# Editing a nanobody against a PTS transporter subunit

The target is PTS lactose/cellobiose transporter subunit IIA, from Bacillota.

Target sequence: MENEMELTIMRLITAAGDARSLAMQAIRAARAGHLDEADALMIECDKKMVDAHQCQTGLIFAETNGSPVPITLLMVHAQDHVMNAMTVKDMAGEMIEMIRAATPAEKPWK

Starting nanobody: EVQLVESGGGVVQPGGSLRLSCAASGFTFSYSGMSWVRQAPGKGPEWVSYIRAYRNKKRYADSVKGRFTISRDNSKNTLYLQMNSLRPEDTALYYCAKPLSGGYPDDYDLSSQGTLVTVSS

All structures and effects on binding here are computed predictions, not measurements.

## 1. What does Y50->K + D106->W do to the starting design?

The variant ranks far better and becomes the reference, the design that further edits build on. Binder Y50 only grazes target D36, whereas K50 forms a salt bridge with it. W106 lies against target P104, E106, K107 and P108, a broader surface than D106 covers. The pose also shifts, so neither edit can be credited alone.

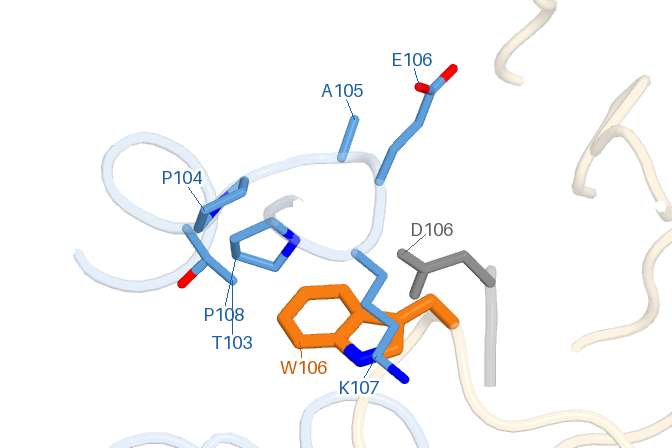
D106->W beside target T103 to P108, with the old binder overlaid on the new pose (old side chain gray, new orange, target blue). Throughout, dashed lines are the polar contacts of just the one model drawn; the description keeps to bonds found in a majority of the models.

## 2. How does A53->D + G102->A fare?

It ranks far worse, and the reference stays. No reliable pose emerges. In the reference, A53 sits near target D39, which might repel an aspartate, and the G102 backbone hydrogen-bonds to target H34, an arrangement alanine might disturb.

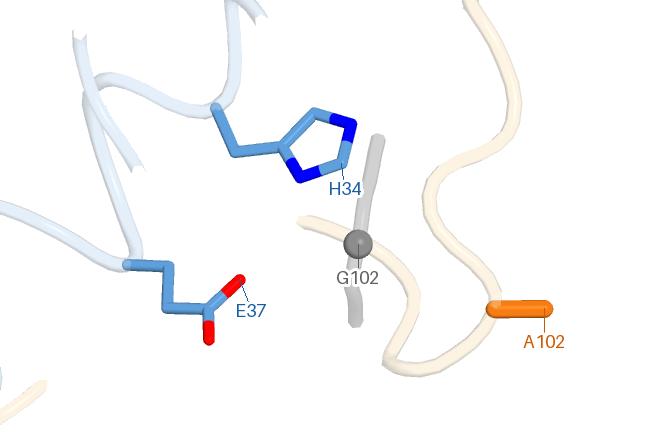
G102->A near target H34 and E37, overlaid on the reference pose.

## 3. What follows from S30->W + R52->S + P105->E?

The modelled interaction gets stronger, making this the reference. S52 gives up salt bridges to target D39 and E97 but removes a positive charge beside target R100, possibly a worthwhile trade. W30, like serine, only brushes target I43. E105 keeps proline's contact with target L35, despite the like charge of nearby D36. Elsewhere, binder R55 gains a salt bridge to target E94.

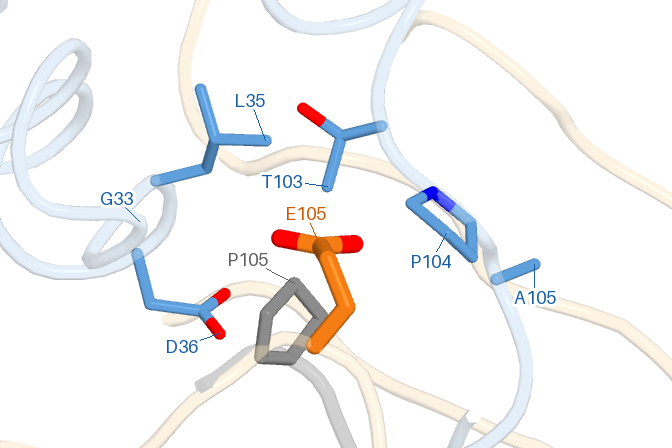
P105->E among target L35, D36 and T103 to A105.

## 4. Does T28->D + K57->G change the prediction?

The pair is predicted to be tolerated, ranking about the same, and is not kept. Binder position 28 has no lasting target contact either way. G57 loses lysine's contact with target E97, perhaps offset by a new hydrogen bond from binder S52 to target R100.

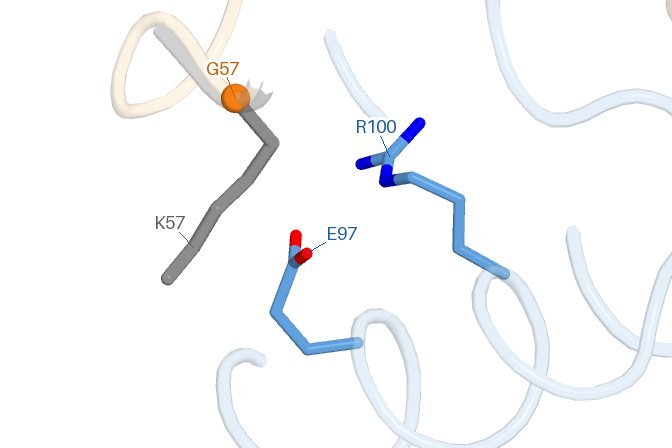
K57->G beside target E97 and R100.

## 5. What happens with G103->L + Y104->I?

The edits are predicted to be very damaging and are dropped. In the reference, the G103 backbone hydrogen-bonds to target H34, and Y104 rests against target G33 and H34. The variant cannot be placed reliably; this loop may need glycine's flexibility, tyrosine's flat ring, or both.

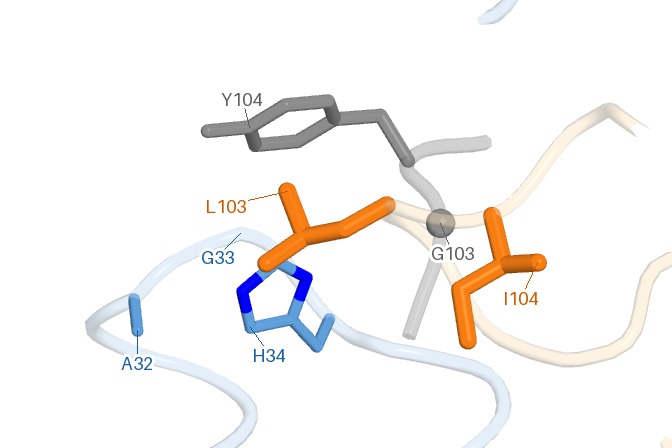
G103->L + Y104->I near target A32, G33 and H34, overlaid on the reference pose.

## 6. Where does K57->I + G102->R rank?

Far worse, so the reference stands. I57 touches target E97 and R100 but cannot hydrogen-bond through its side chain. R102 leans against target E37, while binder positions 102 and 103 both lose their backbone hydrogen bonds to target H34. Poorer polar pairing may explain the drop.

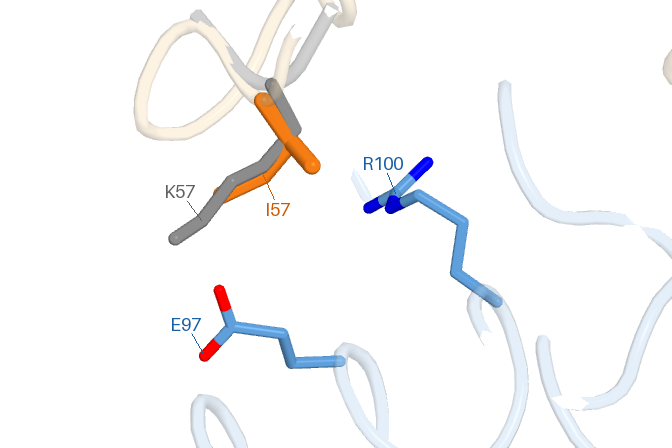
K57->I beside target E97 and R100.

## 7. What is the effect of K57->H + Y104->N?

This variant is expected to be a much weaker binder and is set aside. H57 gains a hydrogen bond to target E97, but the smaller N104 scarcely reaches target G33, and binder G103 lets go of target H34. Losing the tyrosine ring seems the likelier cause.

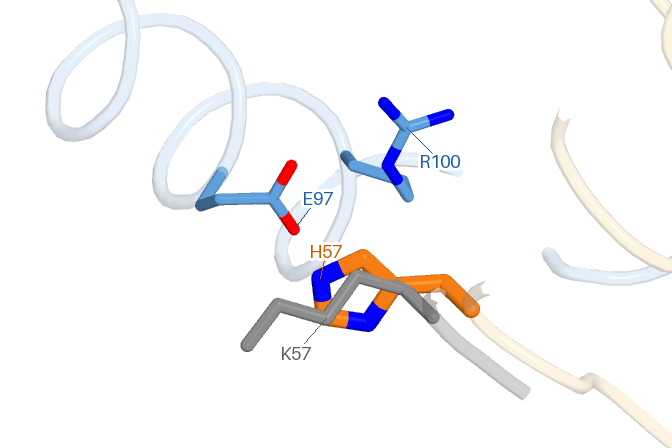
K57->H beside target E97 and R100.

## 8. How does A53->Y + R59->L + E105->D compare?

It ranks far worse and is discarded, with no dependable pose. Leucine cannot replace the hydrogen bonds from binder R59 to the target backbone at R100 and T103. Y53 may crowd target D39 and I43, while D105 shortens a side chain that rests on target L35. Any of these could contribute.

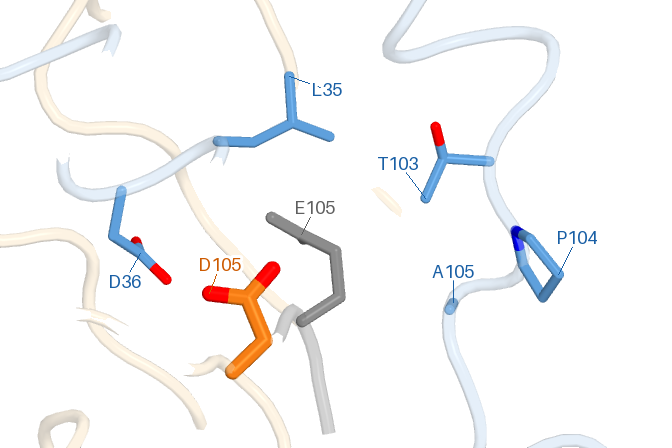
E105->D near target L35 and D36, overlaid on the reference pose.

## 9. What about A53->N + R59->W + G103->H?

These edits are predicted to be severely damaging, and none is kept. Without a trustworthy pose, the cause is uncertain. W59 lacks arginine's flexible reach toward the target backbone, and the other edits add bulk near target D39 and H34.

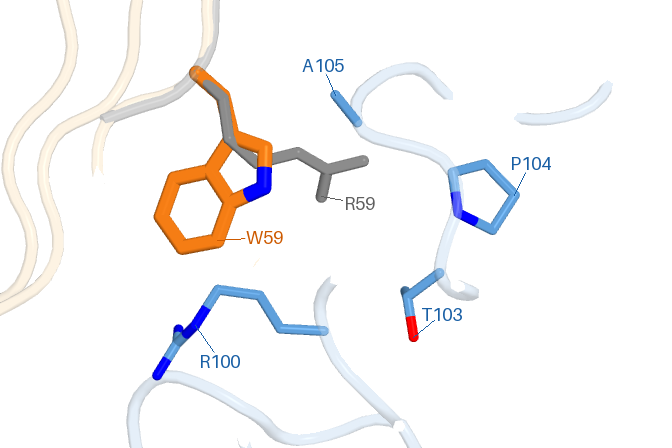
R59->W near target R100 and T103 to A105, overlaid on the reference pose.

## 10. What does K57->F + Y104->G bring?

The modelled interaction gets much weaker, leaving the reference unchanged. F57 lies against target E97 and R100, but G104 abandons target G33 and H34, and binder G103 loses its hydrogen bond. This again suggests that Y104 matters, although it is never edited alone.

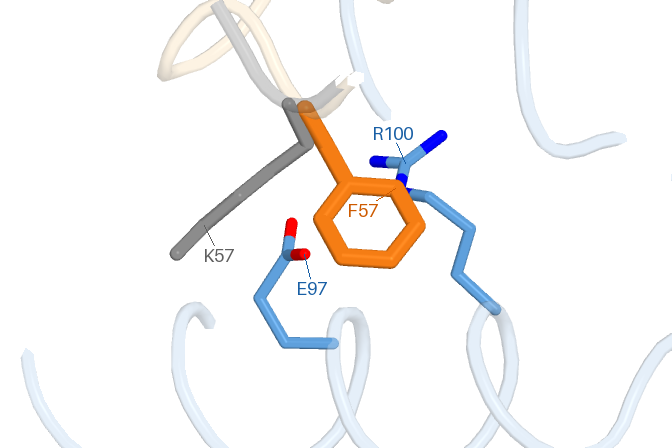
K57->F beside target E97 and R100.

## 11. How does K57->T + G102->R turn out?

It is predicted to be advantageous and becomes the reference. T57 hydrogen-bonds to target E97 and touches R100. R102 keeps the backbone bond to target H34 and adds a salt bridge to E37, though binder G103 loses its own bond.

Variant 6 differs only in having isoleucine at 57, so threonine accounts for the gap between them, plausibly because its hydroxyl suits this charged patch.

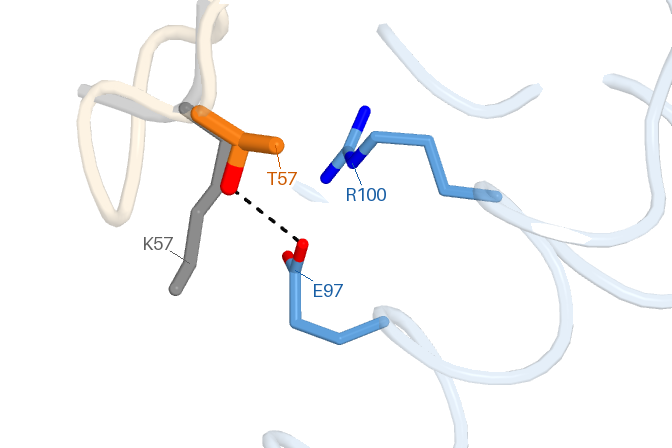
K57->T beside target E97 and R100.

## 12. What comes of K50->Y + S52->Y?

The variant ranks far worse and is dropped. Y50 forfeits the salt bridge to target D36. Y52 reaches target L35 and R100, but binder Y54 loses contact with target I43 and D46. The added rings apparently cannot make up for those losses.

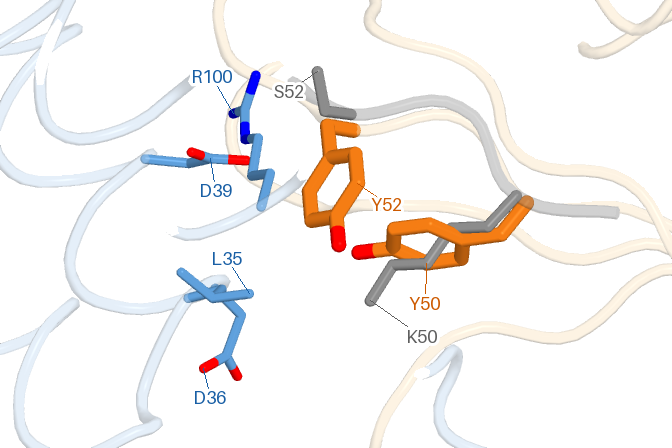
K50->Y + S52->Y among target L35, D36, D39 and R100.

## 13. Does Y54->W + Y108->L alter the ranking?

Yes, it ranks worse, and the reference holds. W54 retains the hydrogen bond to target D46 but trades packing against that residue for target G93, while binder R55 loses contact with target E97. Binder position 108 has no persistent contact, so the larger ring at 54 is the likelier cause.

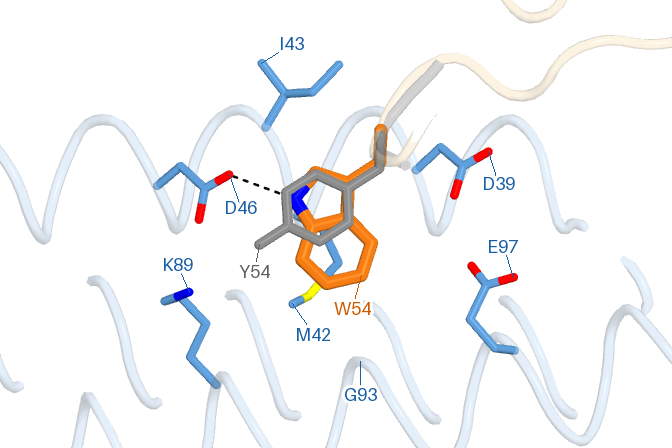
Y54->W among target D39, M42, I43, D46 and G93.

## 14. What does K50->Y + T57->K + R102->G do?

A much weaker binder is expected, so these reversions are not kept. No convincing pose is found. The edits remove the side chains paired with target D36, E97 and E37, which probably help hold the binder in place.

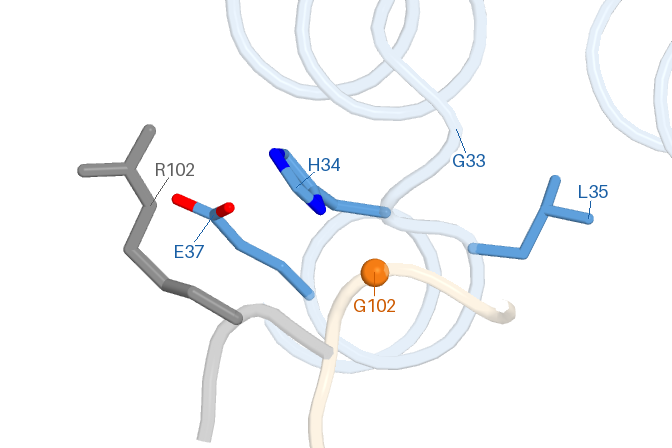
R102->G near target H34 and E37, overlaid on the reference pose.

## 15. How does K50->W + Y54->H perform?

The pair is predicted to be highly damaging and is rejected. The pose is uncertain, but neutral W50 cannot form a salt bridge with target D36, and H54 may cover target M42 and I43 less well than tyrosine.

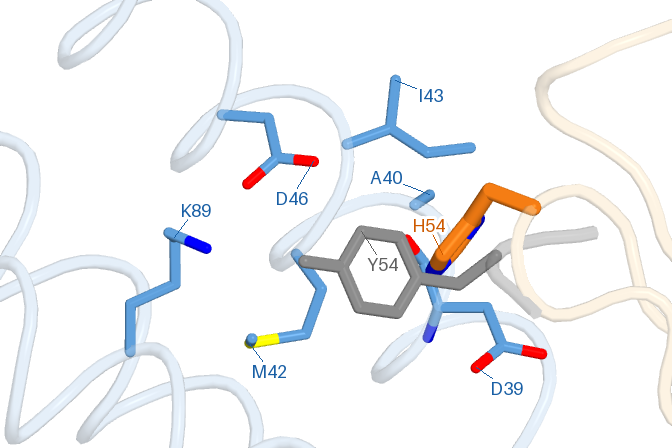
Y54->H near target D39, M42, I43 and D46, overlaid on the reference pose.

## 16. What results from S52->R + D106's return, W106->D?

The modelled interaction gets much weaker, and the reference remains. R52 regains salt bridges to target D39 and E97, along with the like charge of R100 nearby. D106 only skims target K107 and W109, losing tryptophan's broad contact. Both changes may contribute.

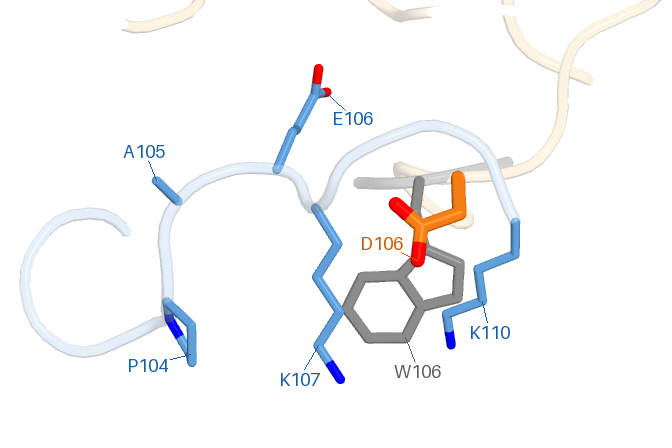
W106->D beside target P104 to K107 and K110.

## The final design and what the predictions favor

Variant 11 is the overall best, ranking far better than the start, with a confidently predicted interface. It carries S30->W + Y50->K + R52->S + K57->T + G102->R + P105->E + D106->W.

Final sequence: EVQLVESGGGVVQPGGSLRLSCAASGFTFWYSGMSWVRQAPGKGPEWVSKISAYRNTKRYADSVKGRFTISRDNSKNTLYLQMNSLRPEDTALYYCAKPLSRGYEWDYDLSSQGTLVTVSS

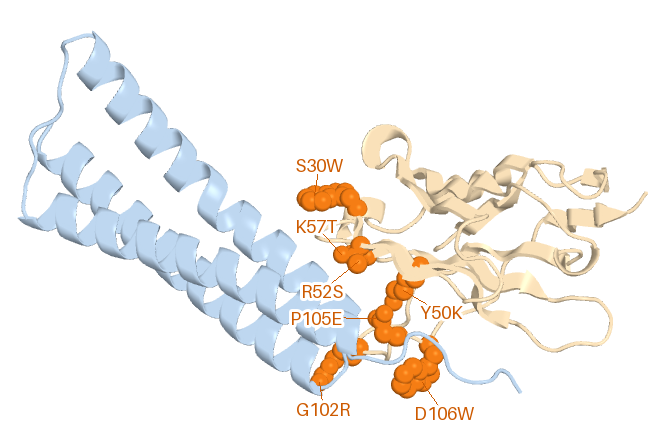
The final complex, with the target pale blue, the binder pale orange and side chains that differ from the start as orange spheres.

The predictions favor positive side chains facing the target's acids: binder K50 at target D36, R102 at E37 and R55 at E94. Near target E97 and R100, where charges are mixed, they favor small polar residues, binder S52 and T57, with R59 hydrogen-bonding to the target backbone.

Aromatic rings supply much of the packing: binder Y31 and Y54 on the target helix around I43, Y104 at target G33, and W106 along target P104 to K107.

Since edits come in groups, most single-residue preferences are inferences. The clearest is to avoid isoleucine in place of T57. The predictions also disfavor variants with an aromatic residue at binder position 50, added bulk at 52, 53 or 103, or replacements for Y54, R59, Y104 or W106.